The target is the bacterial large ribosomal subunit protein uL23, which lies near the exit of the ribosome's peptide tunnel. Its site spans a face of strands, the adjoining loops and a short helical stretch, where basic side chains surround methionines and isoleucines.

Target sequence: MSKHPILIRPLVTEKLSQQMDEGRYAFIVAKDANKIEIRKAVEAMYPGVRVQKVRTMIMPGKRRRQFSRRGVAEGRTGSYKKAIVTLTPDSPRIDFFENV

Starting binder, a 92-residue helical miniprotein: SELLEELRRYLRRFLRMLEEELRRVPEGDEDLRRFYEEAIEVVRETIEDPQEYVQILFHVIYGLKNIEGLPEDFQRFLRELKRFLRRYKRSQ

Folding the sequences together gives this model.
């Protein structure tokens, strides 16, 4: 039993919809998740799919300005880990809109 | 093919520009450093196997849009690269 959720949410955008027709899906995942954990979580969540490949990428957050007594401080907020999951060709399509 | 060689020329330039930006990442910005390291890996993989990885490049380009202060020539290059990648994808 997982102590923390691995799959936080799917990423569904117009650009990513084109990739879903080719068996590629994107998710926001726990920052500490590894590729093995992500594969297992996807296969558990969507029965019948088999994961061929997982790629992860840390996406930089937006630049944020903060005011302080010594001037403007700059930093980043909202960095996240993205997983790009390629399913095997015989896997069923994942339909994120079915459960809205 | 001619499109494939053009792709690789764009990708070799992309790689150099990403490597320059990685060197400029401030100490302590671990997430930005990891992003550039991972982006460089994607570009190298795409040079070796364009069919497998060219779609992944759009995720790299999207991440770069969140980064302020990129050199003007890099921003212009990204626009040109994005237009070329769309043309390349249509030919596949």
């Amino acid at each position: 039993m997982s102590k923390h959720p691995i799959l936080i949410r799917p990423l569904v955008t117009e650009k990513l919809s084109q990739q879903m027709d080719e068996g590629r899906y994107a998710f926001i995942v726990a920052k500490d998740a590894n590729k093995i954990e992500i594969r297992k979580a996807v296969e558990a969540m969507y029965p019948g799919v088999r994961v061929q490949k997982v790629r992860t990428m840390i996406m930089p957050g937006k630049r944020r300005r903060q005011f302080s007594r010594r001037g403007v401080a700059e930093g980043r907020t909202g960095s996240y880990k993205k997983a790009i999951v390629t399913l095997t060709p015989d896997s069923p399509r994942i339909d994120f809109f079915e459960n809205v | 093919s001619e499109l494939l060689e053009e792709l690789r020329r764009y990708l070799r330039r992309f790689l150099r520009m990403l490597e320059e930006e990685l060197r400029r990442v401030p100490e302590g910005d671990e997430d930005l450093r990891r992003f550039y390291e991972e982006a460089i890996e994607v570009v190298r993989e795409t040079i070796e196997d364009p069919q497998e990885y060219v779609q992944i490049l759009f995720h790299v380009i999207y991440g770069l849009k969140n980064i302020e202060g990129l050199p003007e020539d890099f921003q212009r290059f990204l626009r040109e690269l994005k237009r070329f990648l769309r043309r390349y994808k249509r030919s596949q």

All structures and binding outcomes described here come from calculation, and none from experiment. Each trial makes one or more swaps in the binder and is compared with the incumbent, the best design up to that point.

Trial 1 makes the swap E52F in helix 3, where the glutamate forms a salt bridge and a backbone hydrogen bond with target R24. Predicted binding is weaker. The binder adopts a different pose, with F52 against target V12, so the charge pair may help position the starting design.

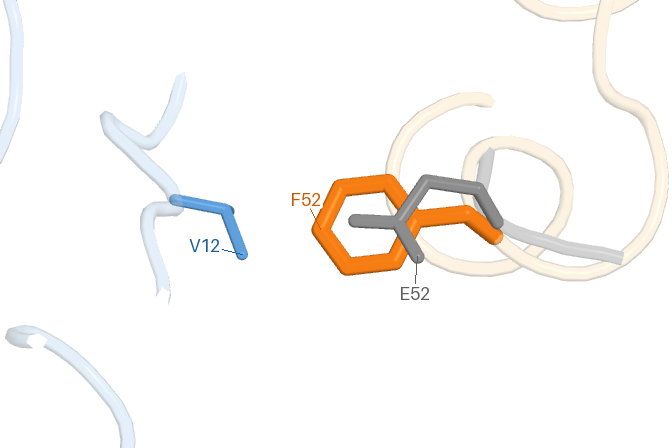
E52F is overlaid near target V12, with the old side chain gray, the new one orange and target residues blue. In every panel, a dashed line is a polar contact in that particular model; some don't hold up in repeat predictions, and the text doesn't count them.

Trial 2 tests E38D in helix 2. The glutamate rests on target M57 and hydrogen-bonds to the backbone of target I58. The swap is predicted to be tolerated, with no clear gain, and the incumbent stays. Aspartate keeps both interactions, while binder F35 gains contact with target I58 and binder I56 with target R55. The shorter acid apparently reaches far enough.

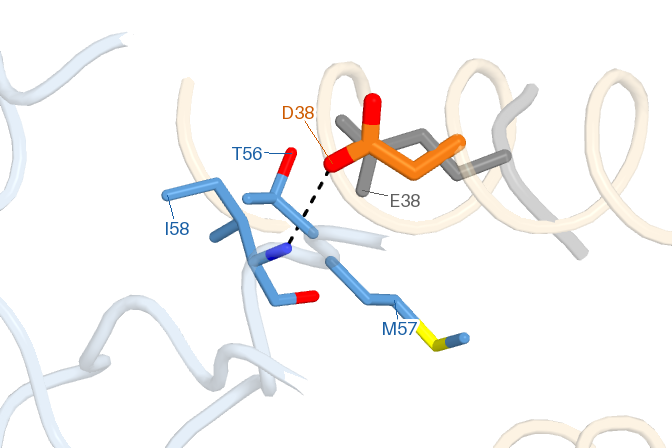
E38D is shown beside target T56, M57 and I58.

Trial 3 combines Q55M, I67R, E68Y and K89A. Q55 grazes target Q19, E22 and R24, and K89 has no steady partner. In the loop after helix 3, I67 lies on target P60 and E68 pairs with target R63. Predicted affinity decreases sharply, and no reliable pose emerges. Adding an arginine and removing an acid beside a basic target loop may be responsible, though no swap is isolated.

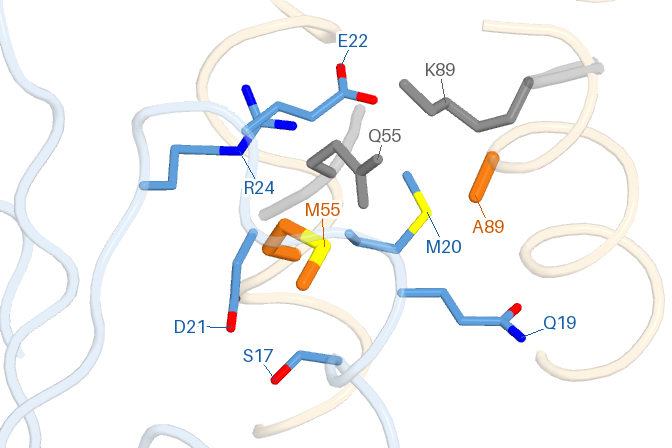
Q55M and K89A are shown with target Q19, M20, E22 and R24.

Trial 4 introduces D31E, R34Y, E52F and G63A. D31 pairs with target K31, hydrogen-bonds to target S79 and touches target I58. R34 also rests on target I58, E52 pairs with target R24, and G63 skims target M59 and P60. The calculation strongly disfavors the set. In an altered pose, E31 sits near the like charge of target D32, Y34 meets target I8, I28 and Y80, F52 again finds target V12, and A63 touches target P5. These contacts evidently do not make up for the original arrangement.

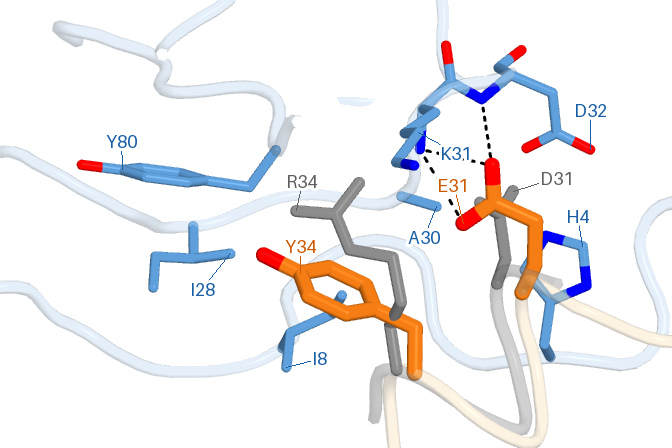
D31E and R34Y are overlaid near target I8, K31, D32 and Y80.

Trial 5 makes the loop swap E68P, removing the glutamate that packs and pairs with target R63. The change is predicted to be advantageous and enters the incumbent. P68 lies against target R76, binder Q55 gains contact with target M20, and binder H59 loses its hydrogen bond to target Q19. Proline may help by stiffening the loop, and the salt bridge appears dispensable here.

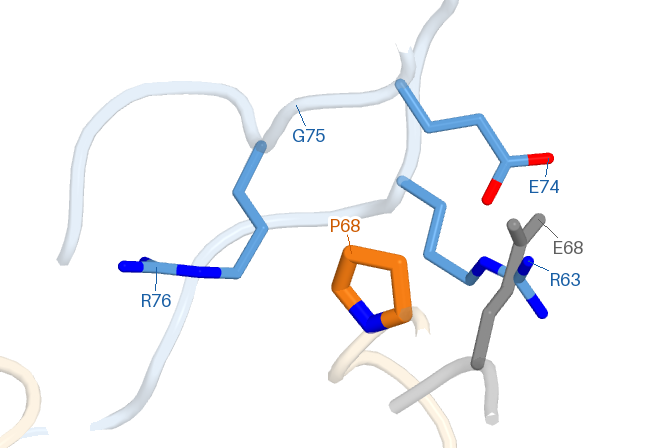
E68P is shown with target R63 and R76.

Trial 6 places Q55F, H59F, Y62F and G63L along helix 3. Q55 touches target M20 and D21, and Y62 touches target L16. H59 lies on target M20 and I84 and hydrogen-bonds to target K82, while G63 skims target M59 and P60. Predicted binding is much weaker, with no dependable placement. Lost polar groups or crowding where the glycine sat could each explain this.

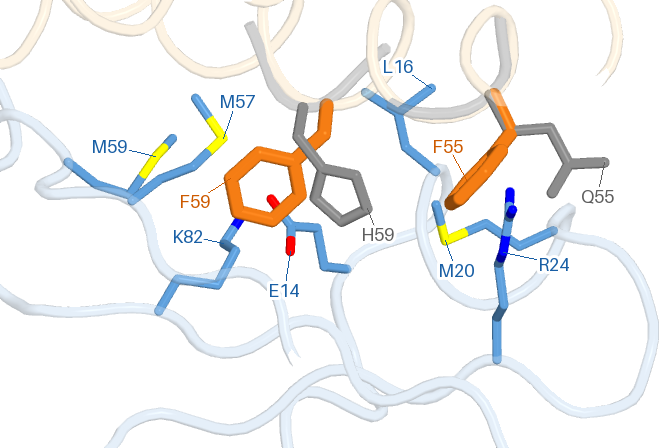
H59F and Q55F are overlaid near target L16, M20, M57 and K82.

Trial 7 combines E41R, E52S, Y53E and Y62N. E41 has no steady partner, E52 pairs with target R24 and K53, Y53 hydrogen-bonds to target K53, and Y62 covers target L16. The combination is predicted to be severely damaging, and the binder's position becomes uncertain. Helix 3 probably gives up polar anchoring and nonpolar cover together.

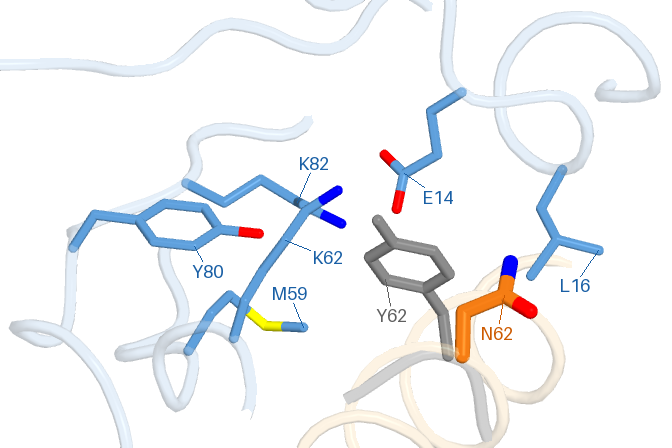
Y62N is overlaid near target L16, M59 and K82.

Trial 8 tests D31E, R34Y, E52V and P68S. D31 holds target K31, I58 and S79, R34 rests on target I58, E52 pairs with target R24 and K53, and P68 touches target R76. Predicted affinity falls steeply. The pose shifts, bringing E31 near target D32 and Y34 onto target I8 and Y80, while V52 and S68 find no steady partners. The resemblance to trial 4 casts suspicion on the shared helix 2 swaps, although both trials also replace E52.

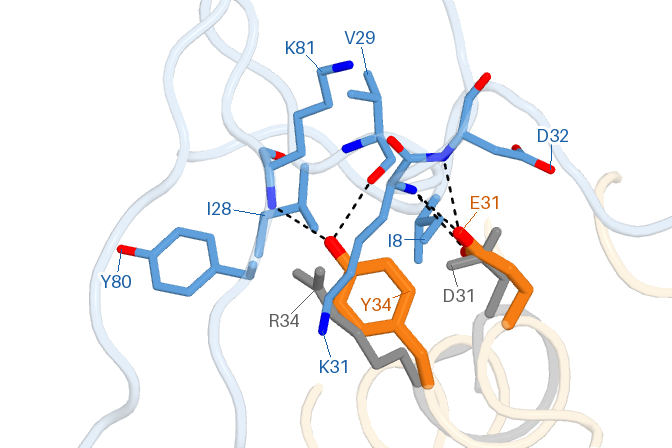
D31E and R34Y are overlaid near target I8, K31, D32 and K81.

Trial 9 introduces E38D, E52F, N66L and P68E. E38 hydrogen-bonds to the backbone of target I58, E52 pairs with target R24 and K53, N66 touches target K62, and P68 touches target R76. The calculation favors the set, and all four swaps carry forward. F52 now keeps the backbone hydrogen bond to target R24 and lies across target R24, K53 and T86, where a ring can cover the nonpolar stems of basic side chains. D38 keeps its hydrogen bond and touches target M57, L66 meets target P60, and E68 has no steady partner. Binder E41 also gains a salt bridge to target R55. Given trial 1, the effect of F52 seems to depend on the accompanying swaps, and none earns the credit alone.

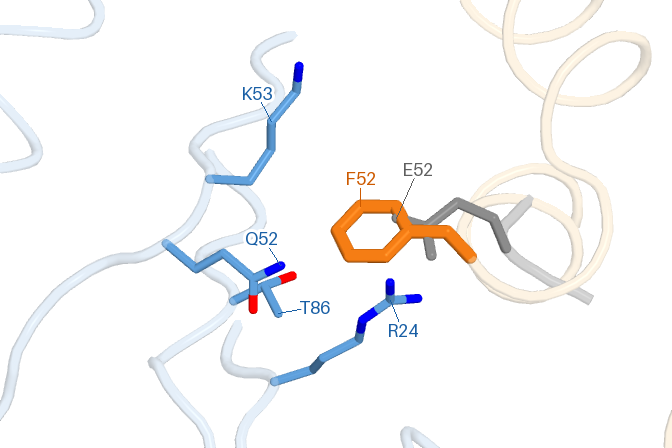
E52F is shown with target R24, K53 and T86.

Trial 10 combines Y10R, K65Q, L66N and I67V. Y10 in helix 1 and K65 in helix 3 lack steady partners, while L66 and I67 both rest on target P60. Predicted binding is stronger, and this variant becomes the incumbent. The restored N66 hydrogen-bonds to the backbone of target P60 and, through its own backbone, to target R76. V67 only brushes target P60, and R10 and Q65 make no steady contact. The hydrogen bonds are a plausible source of the gain, but the other swaps may contribute.

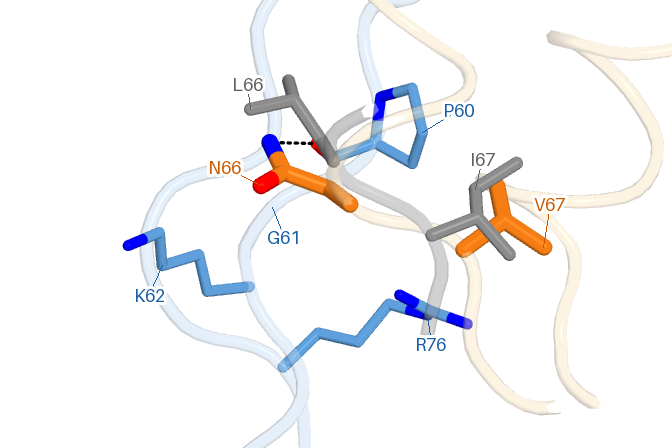
L66N and I67V are shown with target P60 and R76.

Trial 11 tests D29Q, F52V, N66Q and E68K. D29, in the loop before helix 2, pairs with target R76, and E68 is again paired with target R63. F52 covers target R24, K53 and T86, and N66 bonds to target P60 and R76. The set is heavily disfavored by the calculation, which finds no reliable pose. Removing two acids and putting a lysine among the target's arginines likely spoils the charge match.

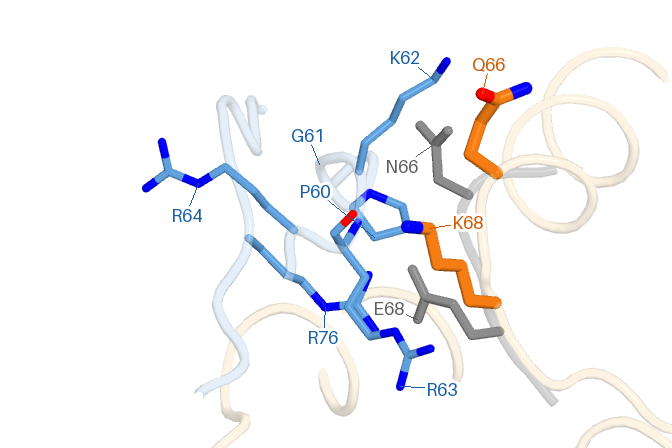
N66Q and E68K are overlaid near target P60, R63 and R76.

Trial 12 makes the swap L32Y in helix 2, where leucine only grazes target P60 and R76. Predicted affinity decreases. Y32 packs against target P60 and binder K89 gains a salt bridge to target D21, but binder V60 leaves target M57 and N66 loses its hydrogen bond to target P60. The larger ring may push neighboring contacts apart.

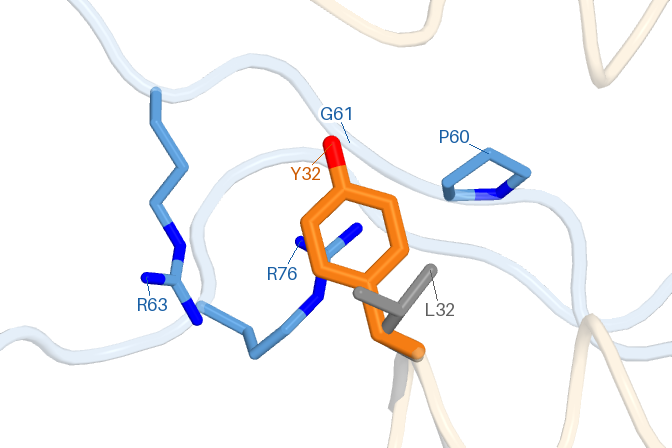
L32Y is shown with target P60, R63 and R76.

Trial 13 introduces D31P, F35P, I56P and E68D. D31 holds target K31 and S79, F35 covers target I58 and P60, I56 rests on target R55 and I84, and E68 pairs with target R63. The swaps are predicted to be highly damaging, leaving no credible pose. Unlike the loop proline of trial 5, these prolines fall in helices, which they probably distort while removing interface side chains.

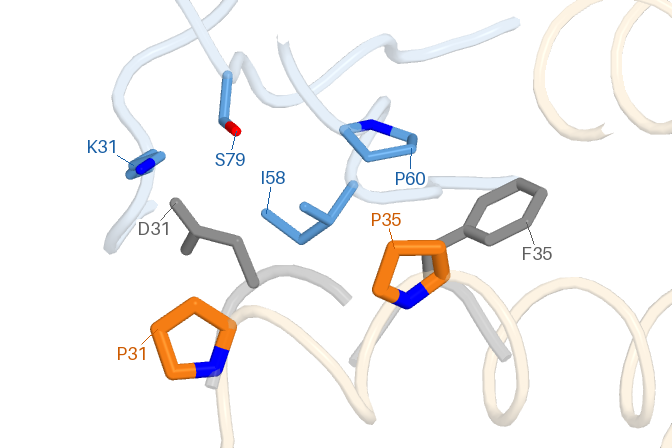
D31P and F35P are overlaid near target K31, I58, P60 and S79.

Trial 14 combines F35L, F52A, F58Y and E68R. F35 covers target I58 and P60, F52 lies on target R24, K53 and T86, F58 touches target L16, and E68 pairs with target R63. Predicted binding is far weaker, and the placement is unresolved. Reduced aromatic packing and repulsion from target R63 are both plausible causes.

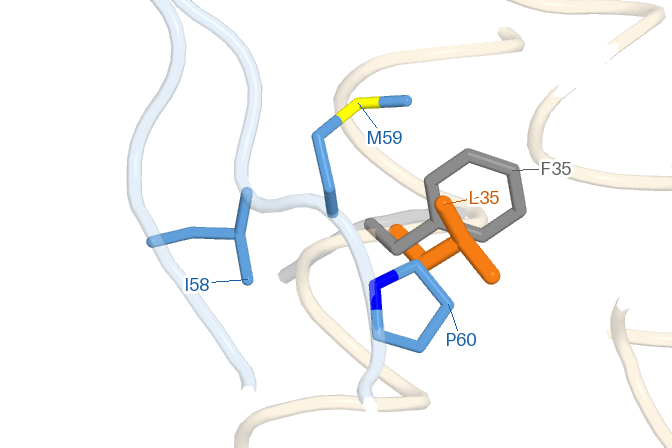
F35L is overlaid near target I58, M59 and P60.

Trial 15 tests D29N, at the loop aspartate that forms a salt bridge with target R76. Predicted affinity drops greatly, and no trustworthy pose remains. Because asparagine is similar in size but neutral, this lone swap points to the negative charge as important. The same loss could account for trial 11.

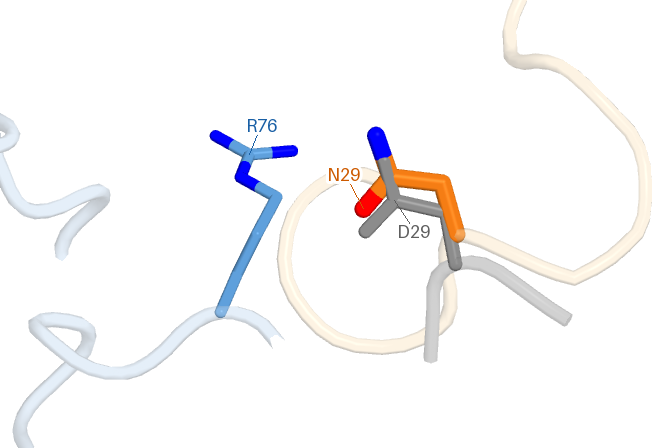
D29N is shown with target R76.

Trial 16 makes the swaps D38N, V42A, E45Q and H59F. D38 contacts target M57 and the backbone of target I58, V42 rests on target R55, and E45 pairs with that arginine. H59 sits among target L16, M20, M57 and I84 and hydrogen-bonds to target K82. The calculation strongly disfavors the variant and cannot place it with confidence. Neutralized acids may matter, as may phenylalanine's inability to supply histidine's hydrogen bond.

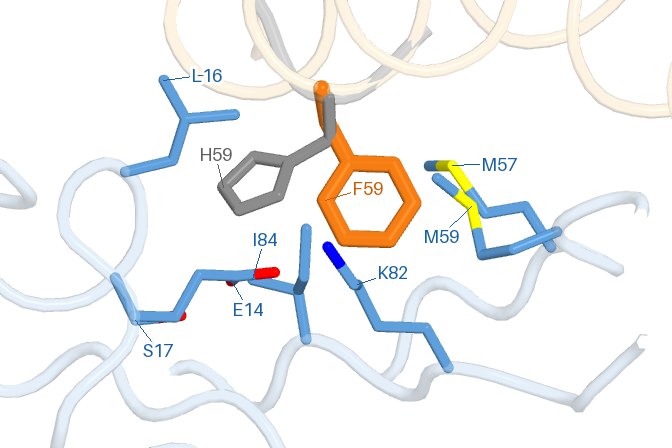
H59F is overlaid near target L16, M57, K82 and I84.

Trial 17 introduces G28D, E41R, F52K and H59Y. G28 has no steady partner, E41 pairs with target R55, F52 covers target R24, K53 and T86, and H59 occupies its niche beside target K82. The set is predicted to be very damaging, with no settled pose. Both new positive charges would face basic target residues, and tyrosine may be too large for the histidine's niche.

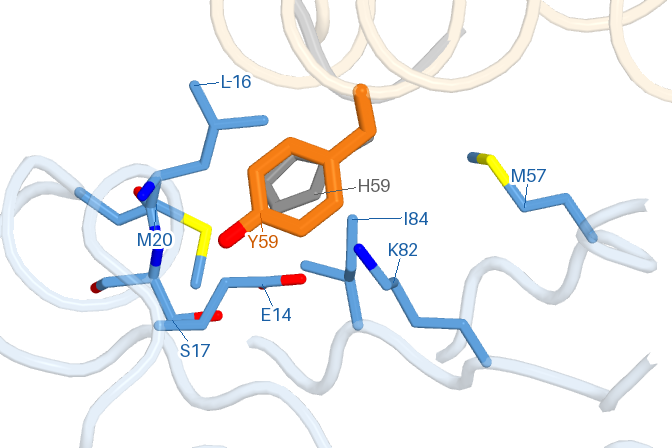
H59Y is overlaid near target L16, M20, K82 and I84.

The best design overall comes from trial 10 and has far stronger predicted binding than the start, with a confidently modelled interface. It carries Y10R, E38D, E52F, K65Q and I67V, positions 66 and 68 having returned to their original residues.

Final binder: SELLEELRRRLRRFLRMLEEELRRVPEGDEDLRRFYEDAIEVVRETIEDPQFYVQILFHVIYGLQNVEGLPEDFQRFLRELKRFLRRYKRSQ

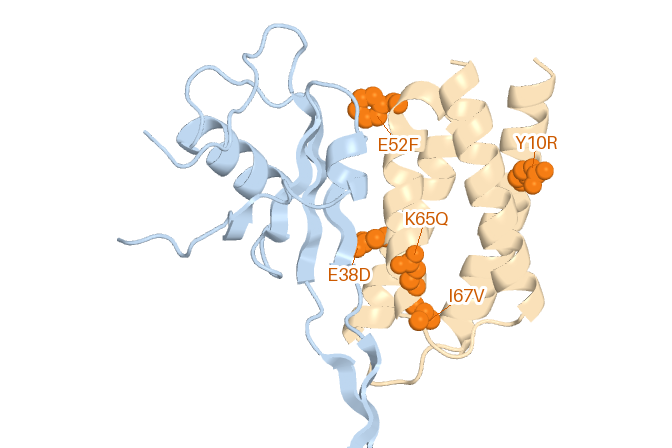
The final complex is shown with the target pale blue, the binder pale orange and side chains that differ from the start as orange spheres.

For this target, the predictions favor a binder that sets acids against the site's basic residues. The clearest case is D29 opposite target R76. The final model also pairs D31 with target K31 and both E41 and E45 with target R55. Position 68 is more permissive, accepting glutamate or proline.

Between these charges, the favored design packs F35 on target I58 and P60, I56 and V60 on target I84 and M57, and F58 and Y62 on target L16. It keeps hydrogen-bonding side chains at D38 and N66 for the target backbone, and a compact polar ring at H59 for target K82. Phenylalanine suits position 52 only in some sequence contexts. Most of these assignments rest on modelled contacts and grouped swaps.

The calculations argue against neutralizing D29 or enlarging L32 to tyrosine. Less directly, they discourage positive charges facing the target's arginines and lysines, prolines in the interface helices, larger rings at position 59, and combining D31E with R34Y.